Side-chain replacements in a nanobody against a DUF4911 protein

The target was a DUF4911 domain-containing protein from Desulfonatronum.

Target sequence: MSESNTGRGPRWSSRIYLRVDPGDIAVMKFFLEACDNLAFLSTISPHTAVARLVFAPDQEIEVRRFLHAVALETPWTEVWSCRGNEP

Starting nanobody, numbered sequentially along the chain: QVQLVESGGGLVQPGGSLRLSCAASGFTQPILSMAWFRQAPGKEREGVSWLSVVRGSTTYVDSVKDRFTISRHNANNTVYLQMNMLKPEDTAIYYCAARVLNPYVESKDPFDYWGQGTQVTVSS

In silico complex, binder last:
């Protein structure tokens, strides 16, 4: 049981919004699964090819390394990001 | 444990062909790309060919384009380099290299694992 459960507002994960070709979404998901489900990837808009990564704030360095490591295989562009609100 | 083992090198006459193999074993992380490098005596190691495992796309240094073909056998993680129309300047030790996906460690090299090399000698 964590002492922090009673003293804070809602806890939010960190998010990075990406433009990724829809054909590469399944590949990026496969890579995330192979990295112990480091982040959860979901499609936000199939029309604009925007996807979202959701992850624990303390894993941002690893998520950034992941993105750089797979850039040639699943090219991506960061659209927007936000850090978890209640660290 | 994790190994890349090259084979298929040898002595060949100019104009001849060789097929190099690189067998990958012991990998617990996804292989993102594999590549062939070569190092001739007295020269720095140079990239020859590159293969994206997922996309299947390939890239070659200009001096080997249309003569060398990199390919992959999906079932056994083996990468091949088909070398045709070989020239004396292709004489070198050929190395296989692999880049894996591991976001939990910082990497300073573009490739994480290297084989021991296989000699290719093109001579009459």

All structures and binding outcomes here were predicted from models of the complex, not measured.

With P103→K + V105→D, the starting design was predicted to remain by far the better binder, and it stayed the incumbent. In CDR3, P103 had rested against the target's C35, L38, E62, R65 and F66, with a backbone hydrogen bond to R65, while V105 only grazed R65. The mutant had no reliable placement. Losing the well-surrounded proline was the likelier cause, though neither replacement was tested alone.

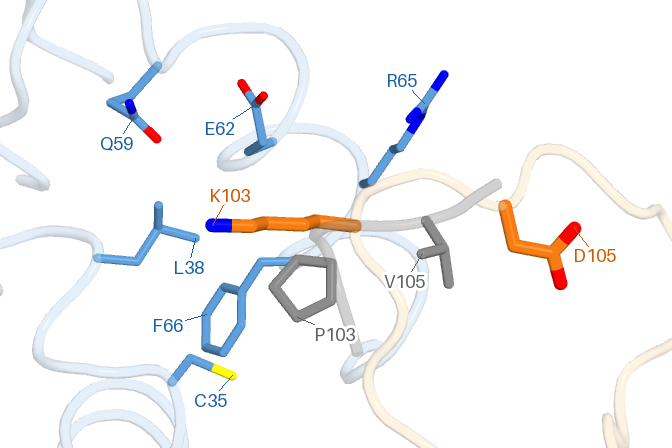
P103→K + V105→D near target C35, L38, E62, R65 and F66, with old side chains gray, new ones orange and target residues blue. Throughout, dashed lines are the polar contacts of just the one model drawn; a bond that most other predictions lack is treated as absent in the text.

L32→R + W50→E was expected to weaken binding greatly. L32, in CDR1, had lain against target F31, A69 and E73, whereas W50, in CDR2, only brushed target L72. No convincing complex emerged. Arginine may have suited the largely nonpolar patch poorly, but the lost tryptophan could also have mattered.

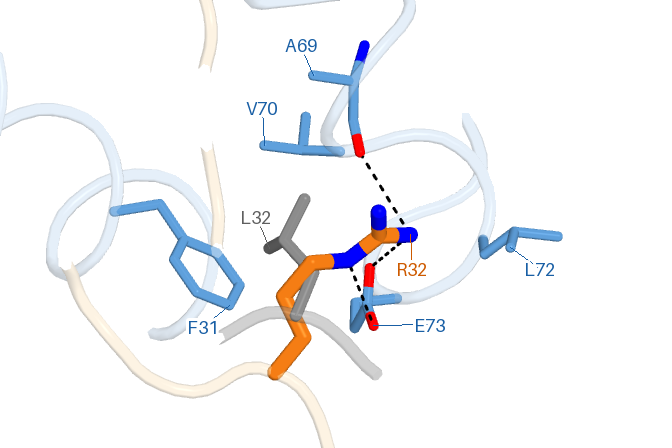
L32→R beside target F31, A69 and E73.

In the Y104→R mutant, the binder's predicted hold was weaker. The CDR3 tyrosine had hydrogen-bonded to the backbone of target C35 and packed against C35, L38 and E62. Arginine merely skimmed target D36, Q59, E62 and R65. Nearby acidic residues apparently could not compensate for the lost ring and hydrogen bond.

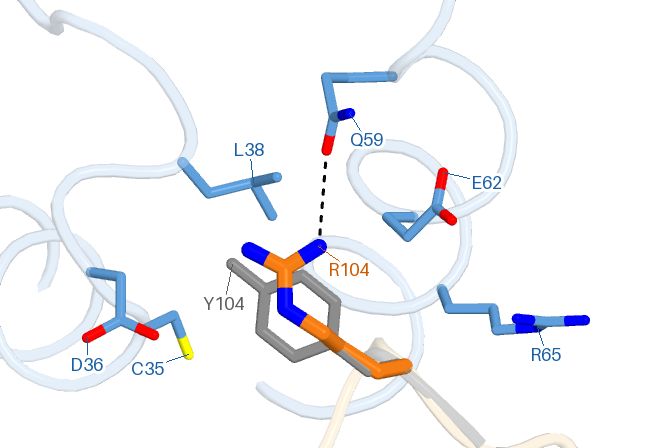
Y104→R among target C35, D36, L38 and E62.

Carrying P103→G + Y104→E, the binder formed a far weaker predicted interaction than the incumbent, with no dependable pose. Both residues that covered target C35, L38 and E62 were gone. Glycine probably loosened the loop, and glutamate may have been repelled by target E62.

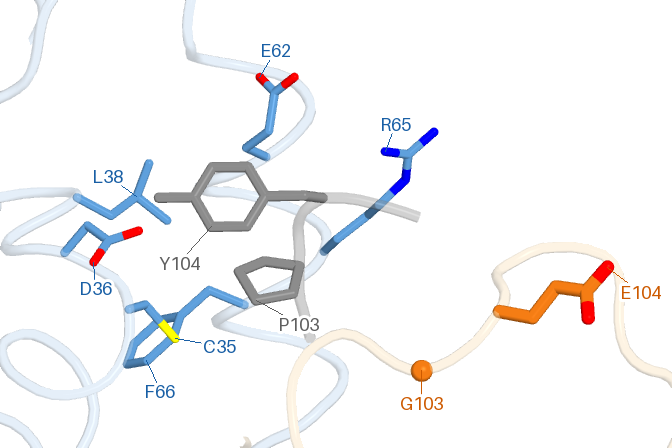
P103→G + Y104→E, overlaid on the incumbent's pose, near target C35, L38 and E62.

Under L101→W + Y104→I, predicted affinity fell sharply. L101, in CDR3, had nestled among target F31, C35, F66 and V70, and the mutant could not be placed with confidence. Tryptophan may have crowded that hydrophobic site, while isoleucine could not supply the tyrosine's side-chain hydrogen bond.

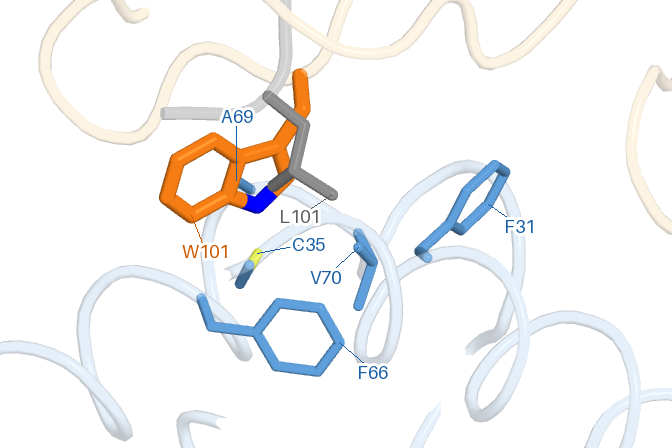
L101→W among target F31, C35, F66 and V70.

With L101→D, the incumbent was predicted to be much the better binder. This replacement alone left the binding position uncertain. Burying a carboxylate means stripping away its water, and the nonpolar target residues that had surrounded the leucine presumably offered little in return.

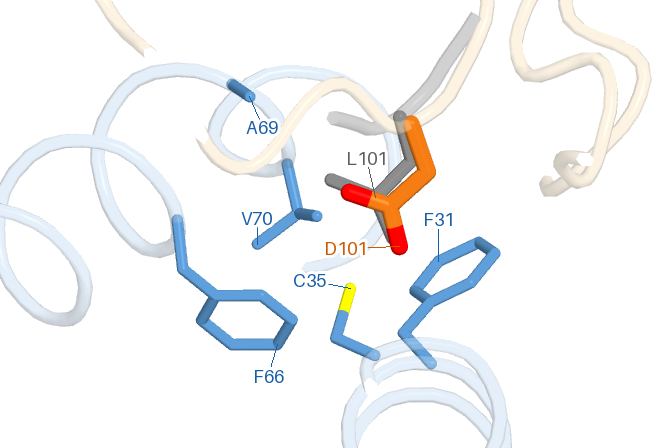
L101→D, overlaid on the incumbent's pose, among target F31, C35, F66 and V70.

L32→I + L101→F was expected to reduce binding severely, and it gave no trustworthy pose. Both leucines had touched target F31, and both replacements were still hydrophobic. Shape therefore seemed to matter at one or both positions, since isoleucine branches closer to the backbone and phenylalanine is larger and flat.

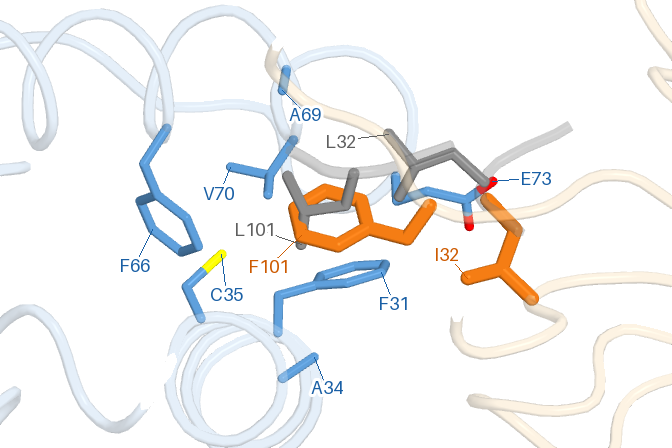
L32→I + L101→F around target F31, A69 and F66.

In the S52→R mutant, the modelled hold on the target was stronger, making it the new incumbent. The CDR2 serine had scarcely reached target E73. Arginine packed against target L72, although the binder's L32 lost contact with E73. No salt bridge appeared from R52, so the benefit probably came from its reach and nonpolar stem.

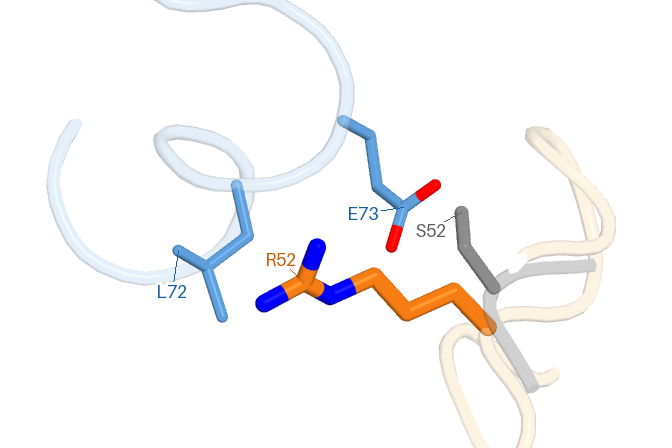
S52→R beside target L72 and E73.

Carrying E106→P, the binder roughly matched the incumbent in predicted strength, and the replacement was not kept. In CDR3, a glancing contact with target R65 became closer packing, and the backbone of binder R55 gained a hydrogen bond to target E73. These additions brought no clear advantage.

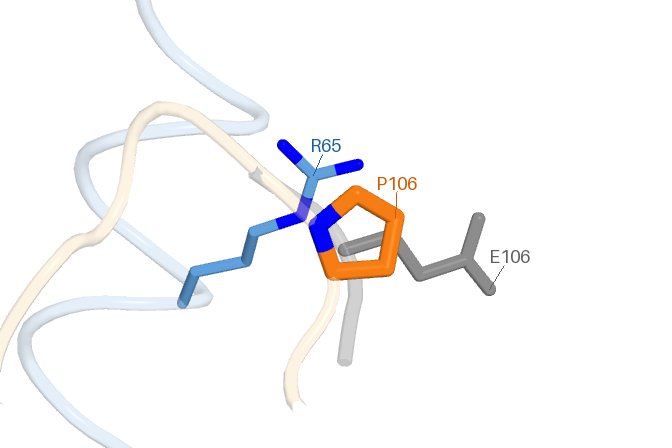
E106→P beside target R65.

Under R55→T + P103→G, computed affinity dropped steeply and no pose was convincing. In the starting design, CDR2 residue R55 had formed a salt bridge with target D24 and a hydrogen bond to the backbone of target E73. Threonine lacked its reach and charge, but glycine also removed the proline's packing, so the causes could not be separated.

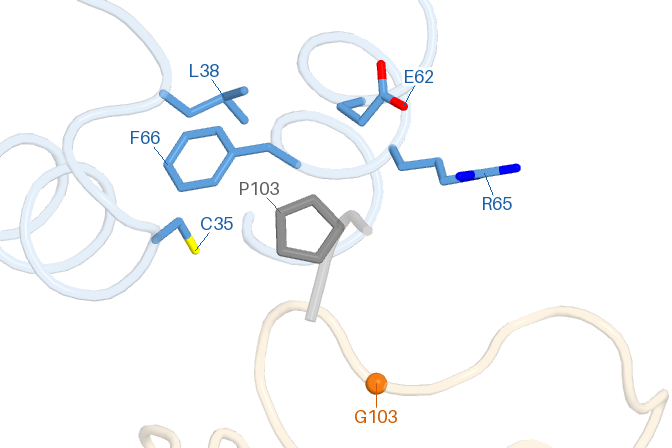
P103→G, overlaid on the incumbent's pose, near target C35, L38, R65 and F66.

With L32→G, the incumbent was predicted to remain far ahead. The leucine had still covered target F31 and A69, and without its side chain the binder had no settled position. This single replacement suggested that L32 was an anchor, though added CDR1 flexibility could have contributed.

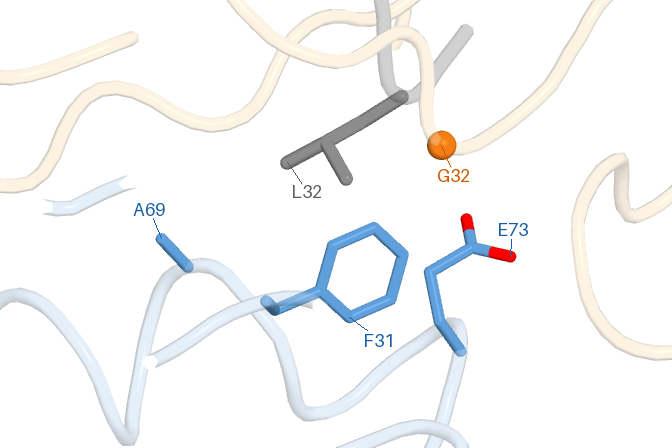
L32→G near target F31, A69 and E73.

L101→E + Y104→F was expected to weaken binding drastically, and its placement was unreliable. Glutamate brought a charge to the site lined by target F31, F66 and V70, as aspartate had. Phenylalanine lacked the hydroxyl for bonding to target C35, but the cost of that smaller change could not be judged in this pairing.

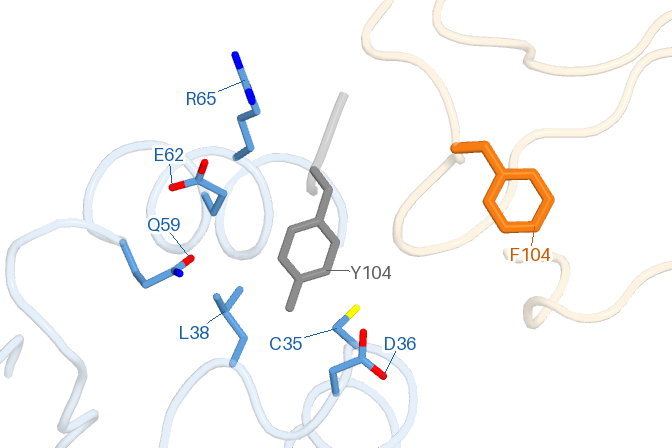
Y104→F, overlaid on the incumbent's pose, near target C35, L38 and E62.

In the P30→I + R52→Y mutant, the predicted hold was stronger, and both replacements entered the incumbent. In CDR1, isoleucine kept the proline's contacts with target F31 and A34 and added F30. Tyrosine preserved the packing on target L72, suggesting that position 52 needed no positive charge. Around target E73, the binder's L32 and V54 gained packing, R55 lost it, and R99 formed a salt bridge. Broader hydrophobic coverage plausibly helped, but neither replacement could be credited alone.

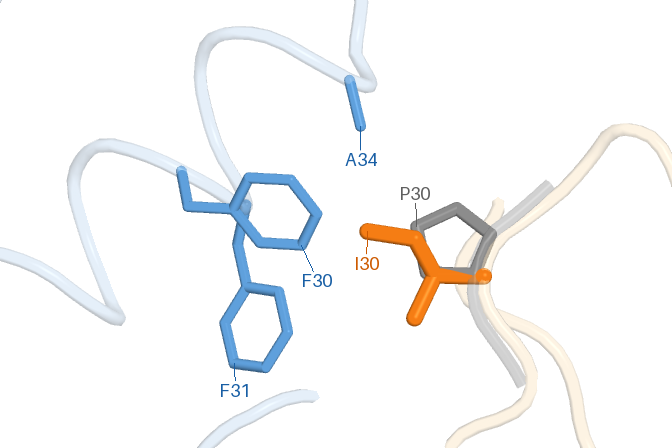
P30→I against target F30, F31 and A34.

Carrying E106→P, this newer design had about the same predicted strength as the incumbent, which was retained. Proline again packed on target R65, while binder Y52 lost contact with target L72 and V54 with target E73. Position 106 appeared to tolerate proline without profiting from it.

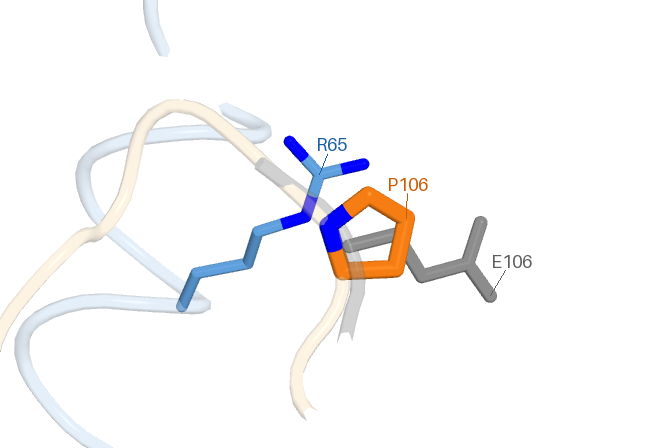
E106→P next to target R65.

Under R99→F + E106→Y, predicted affinity moved downward. R99, in CDR3, had hydrogen-bonded to the backbone of target A69 and paired with target E73. Phenylalanine only packed on A69, and tyrosine remained marginal at target R65. The backbones of binder V53, V54 and R55 gained hydrogen bonds to E73, while L32 lost its packing there. The arginine's lost polar contacts may have outweighed the gains, although that replacement was not isolated.

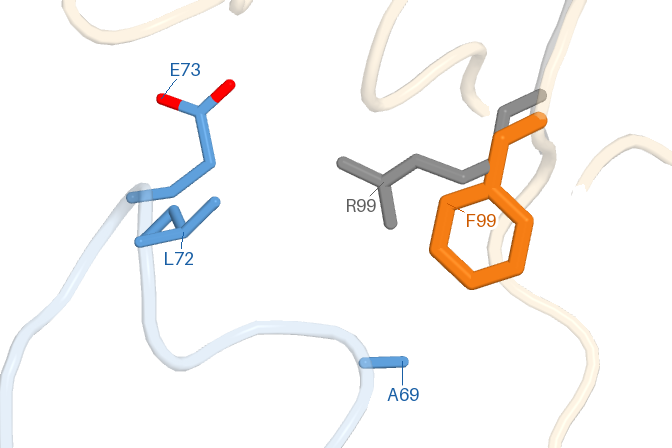
R99→F near target A69, L72 and E73.

With I30→W + V105→Y, the incumbent was predicted to be the better binder by a wide margin. Tryptophan touched target F30 but gave up F31 and A34, and tyrosine hardly met target R65. Binder E106 gained a salt bridge to R65, but P103 lost its hydrogen bond there, L101 its contact with target V70, and V54 its contact with target E73. The added bulk may have shifted the whole binder.

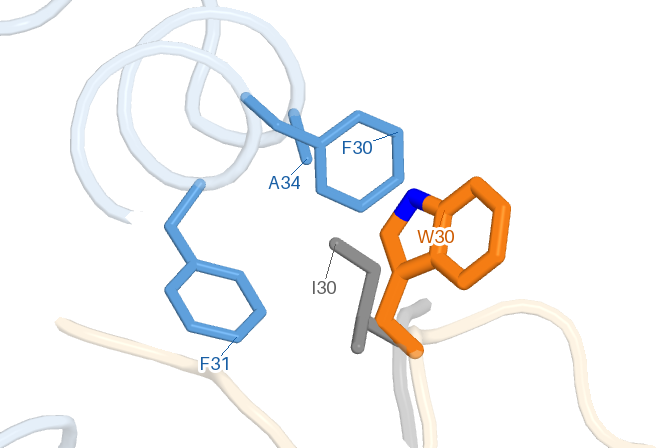
I30→W beside target F30, F31 and A34.

S33→Q + V54→Y was expected to improve binding, and it became the incumbent. In CDR1, serine had made no steady contact, whereas glutamine hydrogen-bonded to target E73. In CDR2, tyrosine extended the valine's packing on target F31 and E73 to V27 and F30. The backbones of binder residues 53 to 55 all bonded to E73, and R55 packed on target P75. R55 gave up its bonds to target D24 and the E73 backbone, and R99 lost its salt bridge. Together, the new packing and hydrogen bonds apparently outweighed those losses.

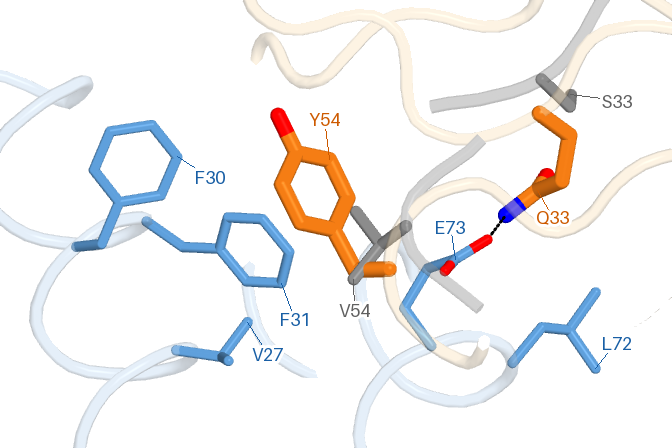
S33→Q + V54→Y near target V27, F30, F31 and E73.

This mutant was the best overall, with a confidently modelled interface and far better predicted binding than the start. It carried P30→I + S33→Q + S52→Y + V54→Y.

Final sequence: QVQLVESGGGLVQPGGSLRLSCAASGFTQIILQMAWFRQAPGKEREGVSWLYVYRGSTTYVDSVKDRFTISRHNANNTVYLQMNMLKPEDTAIYYCAARVLNPYVESKDPFDYWGQGTQVTVSS

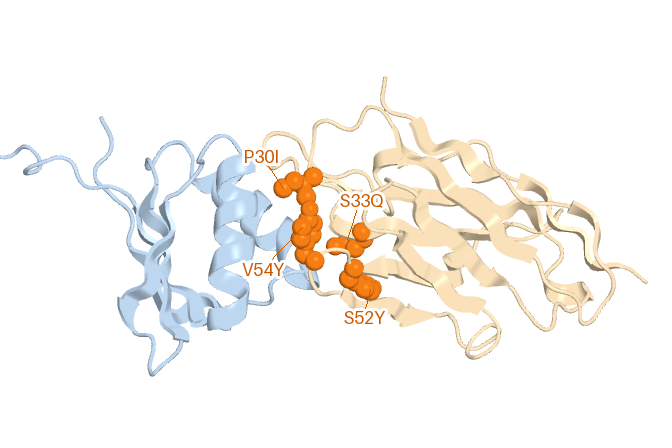
The final complex, with the target pale blue, the binder pale orange and side chains differing from the start as orange spheres.

For this target, the predictions favored preserving a closely fitted hydrophobic core, with binder L32 on target F31 and A69, and binder L101 among target F31, C35, F66 and V70. Beside these, they favored keeping P103 against target L38, R65 and F66, and Y104 with its hydrogen bond to the target's C35 backbone. Glycine at 32, aspartate at 101 and arginine at 104 were each unfavorable alone. Other replacements at these positions and at 103, even hydrophobic ones, fared badly in combinations.

The predicted gains came from extending that core. The favored binder had isoleucine at 30 and tyrosine at 54 over the target's F30 and F31, a long or aromatic side chain at 52 against target L72, and hydrogen-bond donors from Q33 and the CDR2 backbone around target E73. The predictions argued against buried charge and indiscriminate bulk, as in the mutant with tryptophan at 30, and showed no benefit from closer packing at 106.